Nanobody mutations at the interface with a DUF4440 protein

The starting design was a 121-residue nanobody (VHH) that could not be placed reliably on its target, a DUF4440 domain-containing protein from Pseudomonadota. All structures and binding effects described here were predicted by computation, and none was measured.

Starting design: QWQLVESGGGLVQAGGSLRLSCTASGFTFSTSVMGWYRQTAGNEREWVAFISSVGITVYADSVEGRFTISRDNAKNTVYLQMNSLKPEDTAVYYCAAMEYHDFPGLVRSYWGQGTPVTVSS

Target: MINMTDEQILTELKSREPIFHREEFGRKRHDFEAMMDEGFWEVGASGNIYTKDHVLDGLEERYSKSYEETWQNPRDFKCRQLSEDTFLLTYTLTQDKTRITRRSTIWKFYDGNWKIMYHQGTVVC

Residues are numbered sequentially along each chain, not by an antibody scheme. Each step mutated the binder and was compared with the reference, the best design up to that point.

The first step was Val58Ala/Phe103Ser, which was predicted to help binding. The nanobody now took up a defined position. Its Ser103, in CDR3, hydrogen-bonded to target Glu42 and lay against target Tyr50, while Ala58, in CDR2, only grazed target Lys97 and Thr98. A small hydroxyl plausibly suited the neighbouring carboxylate better than a phenyl ring did, but neither mutation was tested alone. Both were carried forward.

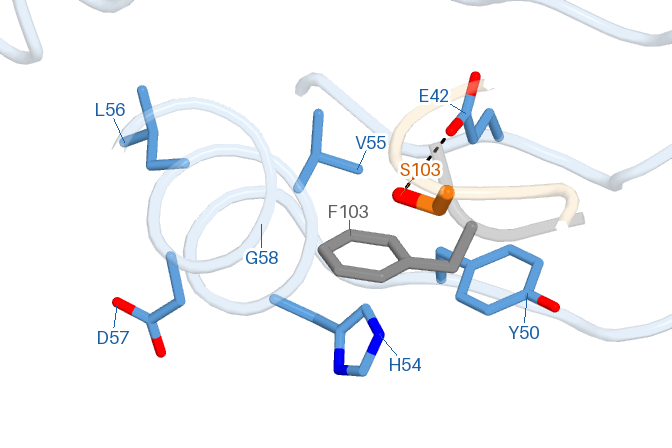
Phe103Ser near target Glu42, Tyr50 and His54, with the old side chain in gray, the new one in orange and target residues in blue. Dashes in these pictures mark polar contacts in a single prediction; the description keeps to bonds found in a majority of the models.

The Tyr100Ser/Asp102Thr variant was compared with the reference, and its predicted binding was far worse. Both CDR3 residues had been closely engaged. Tyr100 had rested against target Gln95 and Arg99 and hydrogen-bonded to Asp96. Asp102 had nestled against target Gly44, Ser46 and Tyr50, hydrogen-bonding to the backbone of Ala45 and Ser46 and the side chains of Ser46 and Tyr50. The variant had no dependable placement and was dropped. Losing the ring, the charge or both could have been responsible.

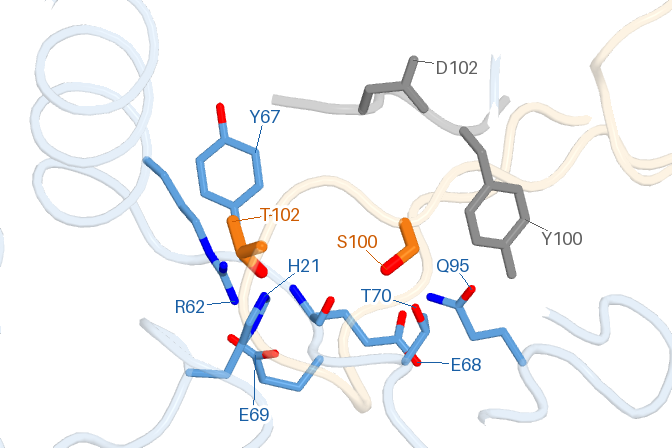
Tyr100Ser/Asp102Thr laid onto the reference pose, with target residues including Tyr67, Thr70 and Gln95.

Modelling suggested that Ser52Tyr/Asp102Gln greatly loosened binding. Ser52, in CDR2, had touched target Thr98, and Asp102 had held its hydrogen bonds around target Ser46, but no clear binding mode remained after the change. Tyrosine may have crowded the first site, and the longer, neutral glutamine may have fitted the second poorly. Their effects could not be separated, and the reference stood.

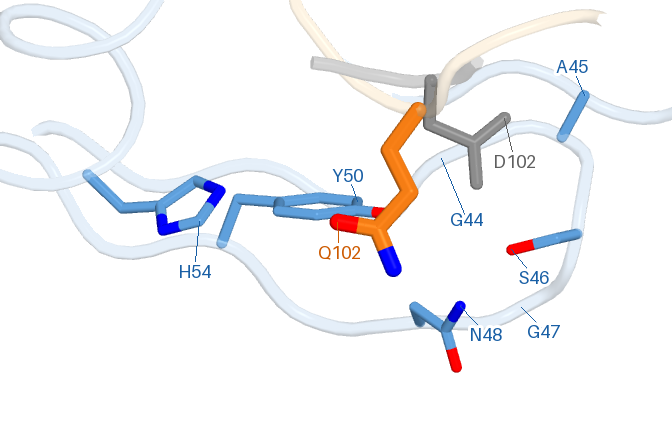
Asp102Gln laid onto the reference pose, beside target Gly44, Ala45, Ser46 and Tyr50.

Following Arg108Asp, the binder was expected to bind much more strongly. Arg108, in CDR3, had made no lasting contact with the target, whereas Asp108 formed a salt bridge with target Arg62. Hydrogen bonds also appeared along the loop, from His101 to target Arg62, from the Ser103 backbone to target His54, and from the Gly105 backbone to target His21. Reversing the charge probably turned repulsion into attraction and let CDR3 settle against the helix bearing Arg62. This variant became the reference.

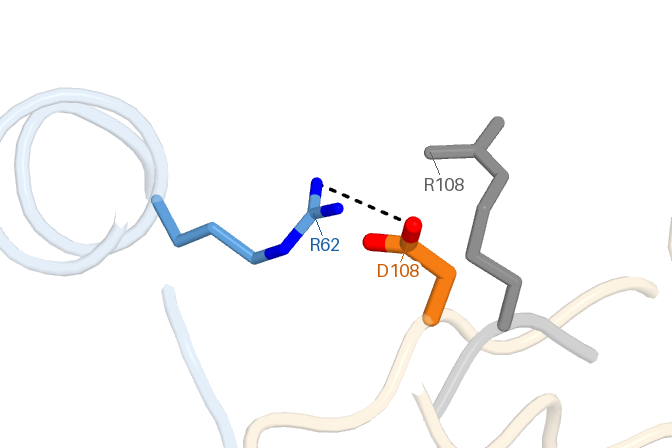
Arg108Asp with target Arg62.

Next came Leu106Tyr, which was predicted to hurt binding. In CDR3, Leu106 had been tucked among target Leu59, Arg62, Tyr63 and Tyr67, and tyrosine kept only Arg62 and Tyr67. Target Arg62 gained a hydrogen bond to the binder's Gly105 backbone but lost its salt bridge with Asp108 and its hydrogen bond with His101. Binder Val33 also left target Asp96. The larger, flat ring apparently fitted this mostly nonpolar patch less well, so leucine stayed.

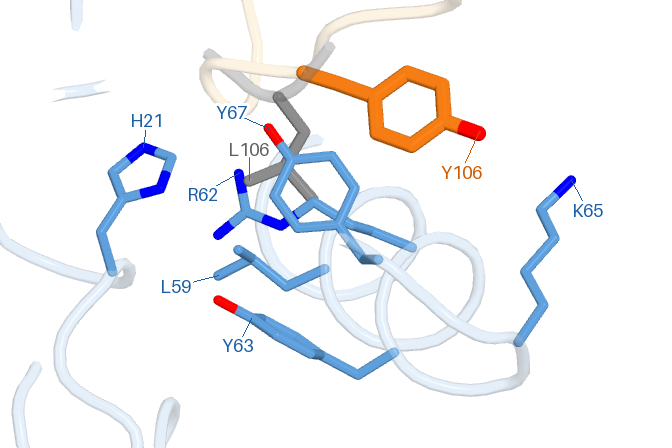
Leu106Tyr among target Leu59, Arg62, Tyr63 and Tyr67.

Set against the reference, Val54Trp was judged worse in predicted binding. Valine and tryptophan at this CDR2 position both touched Cys125, the last residue of the target chain, so the added bulk found no new partner. Elsewhere, binder His101 lost its hydrogen bond to target Arg62. The local contacts did not explain the decline, and the mutation was not kept.

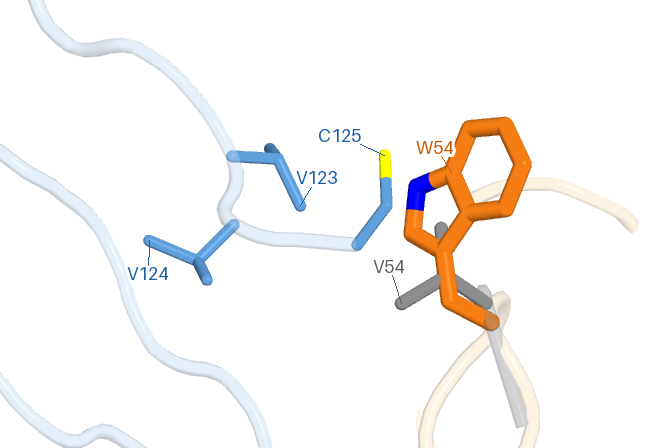
Val54Trp beside target Val123, Val124 and Cys125.

The modelled complex suggested that Asp102His/Val107Phe loosened binding by a wide margin. His102 gave up the aspartate's hydrogen bonds and lay against target Tyr50, His54 and Val55. Val107 had made a backbone hydrogen bond to target Tyr67, whereas Phe107 leaned on target Arg62. The nanobody shifted, bringing its Pro104 to target Pro18, Arg103 and His119. Binder Val33 and Ser103 lost their contacts with target Asp96 and Tyr50, respectively, and His101 lost its hydrogen bond to target Arg62. Either mutation could have driven the shift, and both were discarded.

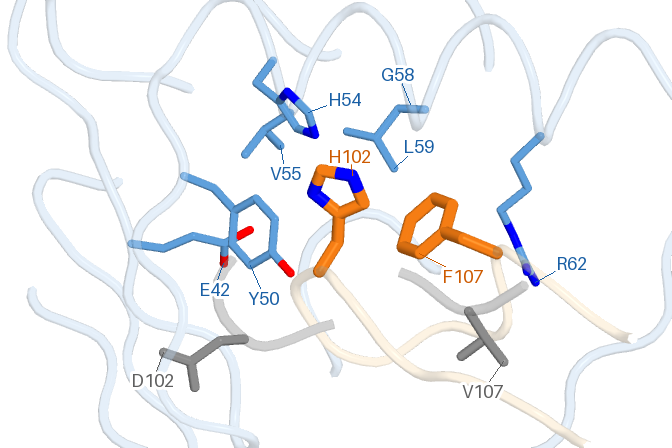
Asp102His/Val107Phe with the reference binder laid onto the new pose, near target Tyr50, His54, Val55 and Arg62.

After Tyr100Glu, the binder was expected to bind far more weakly. In the reference, Tyr100 hydrogen-bonded to target Thr70 and Asp96 and lay along Gln95, Asp96 and Arg99. With glutamate, the nanobody could no longer be positioned with confidence. The likely cost was the loss of a broad aromatic surface and a hydrogen-bond donor, perhaps compounded by a negative charge near target Asp96. Tyrosine was retained.

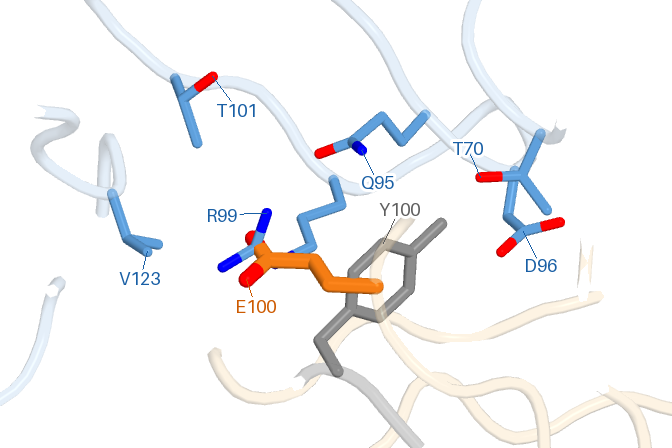
Tyr100Glu laid onto the reference pose, with target Thr70, Gln95, Asp96 and Arg99.

The next step, Ala58Gly/Pro104Ala, was predicted to hurt binding severely. Ala58 had only brushed target Lys97 and Thr98, while Pro104, in CDR3, had sat on the target helix at Gly58 and Leu59. The variant found no settled position. Both mutations allow the backbone more freedom, which may have mattered, but this step could not assign the loss to either. The reference was unchanged.

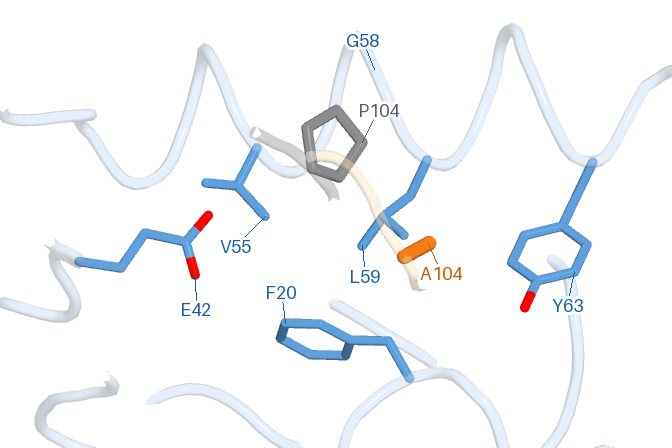
Pro104Ala laid onto the reference pose, near target Val55, Gly58 and Leu59.

Pro104Tyr was weighed against the reference, and its computed binding was far worse. Where proline had met target Gly58 and Leu59, tyrosine reached target Ile19, Phe20, His21, Arg103 and His119. It hydrogen-bonded to the backbone of target Ile19 and, through its own backbone, to target Glu42. However, binder Leu106 lost target Tyr63 and Tyr67, and the Ser103 backbone lost its bond to target His54. Accommodating the large ring seemingly pulled the loop away from contacts worth more than those it gained. Proline stayed.

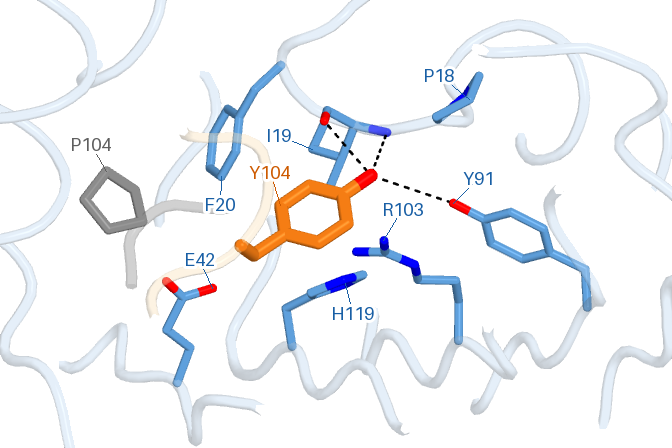
Pro104Tyr with the reference binder laid onto the new pose, among target Ile19, Phe20, Glu42, Arg103 and His119.

The model indicated that Asp102Tyr loosened binding. The aspartate's hydrogen bonds to target Ala45, Ser46 and Tyr50 gave way to packing against Glu42, Tyr50, His54, Val55 and Gly58. As the nanobody moved, its Thr31 met target Ser46 and its Pro104 met target Pro18 and Arg103. Meanwhile, binder Val33 and Tyr100 stopped packing against target Asp96, and Tyr100 lost its hydrogen bond to target Thr70. A site lined with backbone amides and hydroxyls probably suited a compact carboxylate better than a ring. The mutation was dropped.

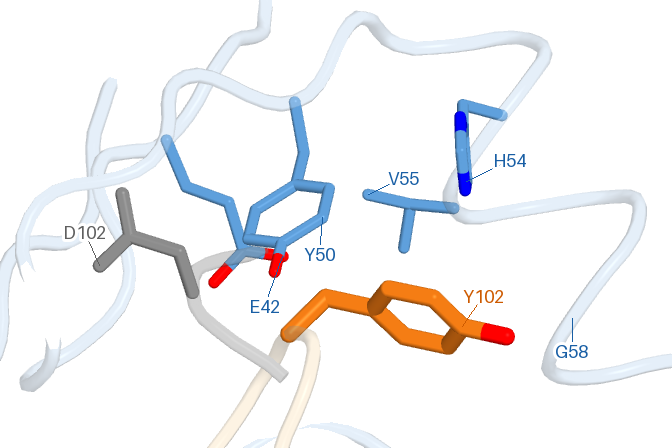
Asp102Tyr with the reference binder laid onto the new pose, beside target Glu42, Tyr50, His54, Val55 and Gly58.

Following Met98His, the binder was predicted to bind more strongly. Methionine at this CDR3 position had simply touched target Asp96. Histidine kept that contact, added a hydrogen bond to it and also reached target Thr70. An imidazole can donate a hydrogen bond to a carboxylate, as methionine cannot, which likely explained the gain. This variant became the reference.

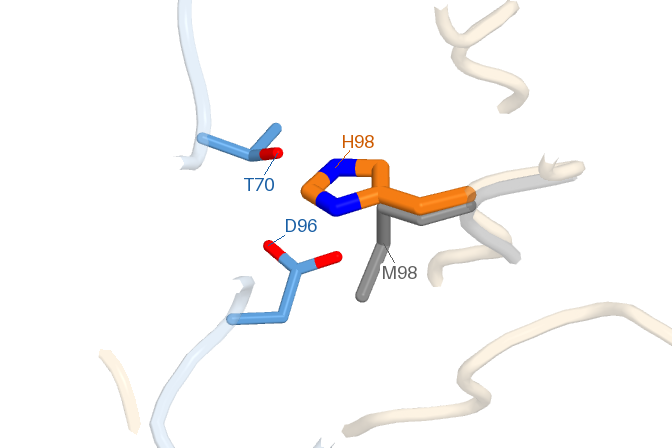
Met98His with target Thr70 and Asp96.

Pro104Ala was then tried alone, and it left predicted binding about the same. Alanine kept the contact with target Leu59, lost Gly58, and made backbone hydrogen bonds to target His21 and Glu42. Binder Leu106 picked up target Gly58, and the Val107 backbone bonded to target Arg62. In exchange, binder His101 no longer packed against Arg62, and the Ser103 backbone lost its bond to target His54. Gains and losses appeared to balance, and the reference kept proline. The result cast suspicion on Ala58Gly in the earlier pair, although that pair had been tested without His98.

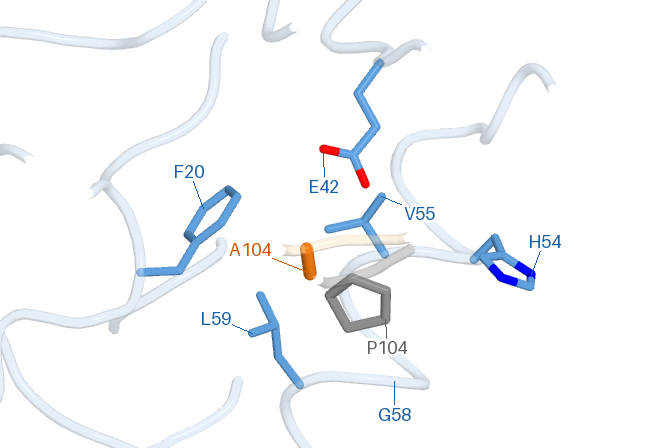
Pro104Ala near target Glu42, His54, Gly58 and Leu59.

Asp102Tyr was assessed again, now against the reference carrying His98, and its predicted binding was far worse. Tyrosine once more traded the hydrogen bonds around target Ser46 for packing against target Glu42, Tyr50, His54, Val55 and Gly58, and the nanobody shifted. Its Thr31 reached target Ser46, and the backbones of His101 and Ser103 bonded to target Tyr50 and Glu42, respectively. But His101 lost its hold on target Arg62, and Ser103 came away from target Tyr50. His98 evidently did not make the aspartate dispensable, and the reference stood.

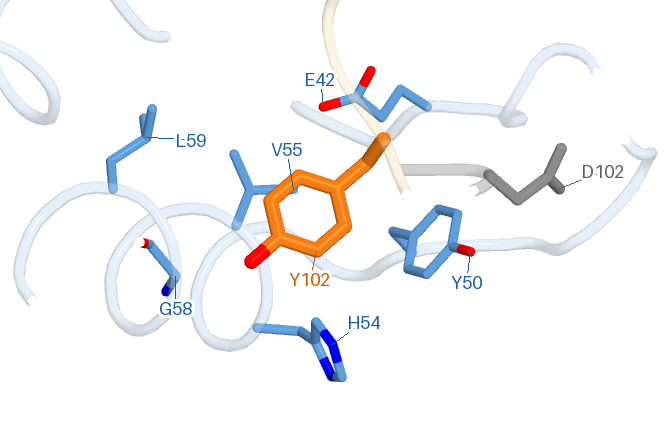
Asp102Tyr near target Glu42, Tyr50, His54 and Leu59, with the reference binder laid onto the new pose.

Modelling suggested that Tyr100Val sharply loosened binding. Tyrosine had hydrogen-bonded to target Thr70 and Asp96 while covering Gln95, Asp96 and Arg99, and the valine variant had no trustworthy placement. Since neutral valine also fared badly, charge repulsion alone was unlikely to explain the earlier glutamate result. The site more probably depended on tyrosine's reach, ring and hydroxyl, and the mutation was not kept.

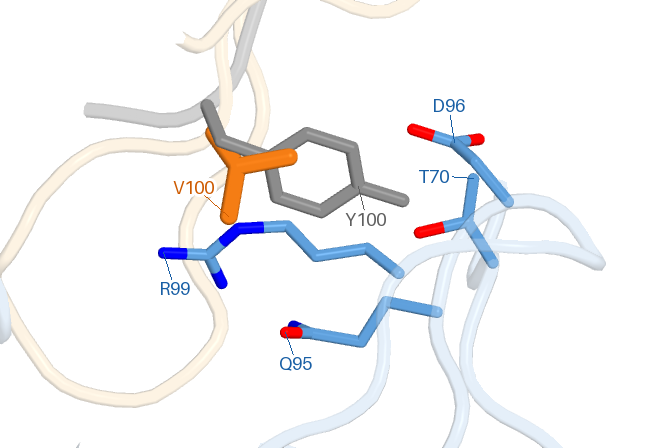
Tyr100Val laid onto the reference pose, with target Thr70, Gln95, Asp96 and Arg99.

The best design overall carried Val58Ala/Met98His/Phe103Ser/Arg108Asp. It was predicted to bind far better than the starting design, and its interface was modelled with confidence.

Final design: QWQLVESGGGLVQAGGSLRLSCTASGFTFSTSVMGWYRQTAGNEREWVAFISSVGITAYADSVEGRFTISRDNAKNTVYLQMNSLKPEDTAVYYCAAHEYHDSPGLVDSYWGQGTPVTVSS

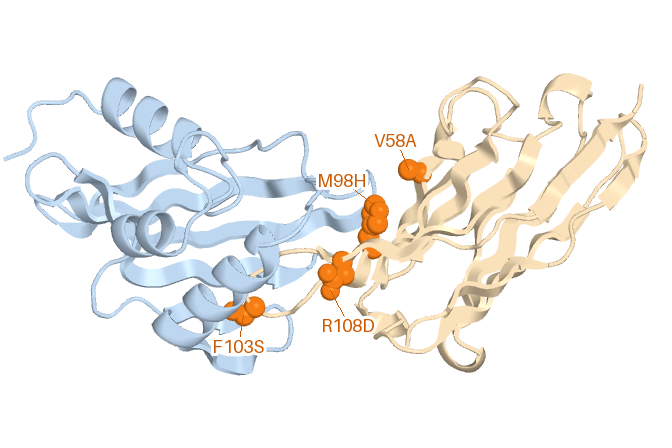
The whole final complex, with the target in pale blue, the binder in pale orange and side chains that differ from the start as orange spheres.

The predictions favored an interface carried by CDR3, with polar side chains matched to specific partners. Those were a short carboxylate at binder position 102 for target Ala45, Ser46 and Tyr50, tyrosine at 100 and histidine at 98 for target Thr70 and Asp96, and an acidic residue at 108 for target Arg62. They also favored leucine at 106 against target Leu59, Tyr63 and Tyr67, and a compact proline or alanine at 104. Binder Ser103 offered a hydroxyl to target Glu42, though its benefit was seen only together with Ala58. Outside CDR3, binder Val33, Trp47, Phe50, Ser52 and Ile56 lay along the target from Asp96 to Arg99, but their individual worth was not tested.

The predictions disfavored replacing Tyr100 or Asp102, leaving a positive charge at 108, and putting large aromatic side chains at binder positions 54, 102, 104 or 106. Glycine at 58 remained suspect. New contacts made by bulky residues did not compensate for those lost elsewhere, so the models favored keeping CDR3 engaged with target Ser46, Arg62 and Asp96 at the same time.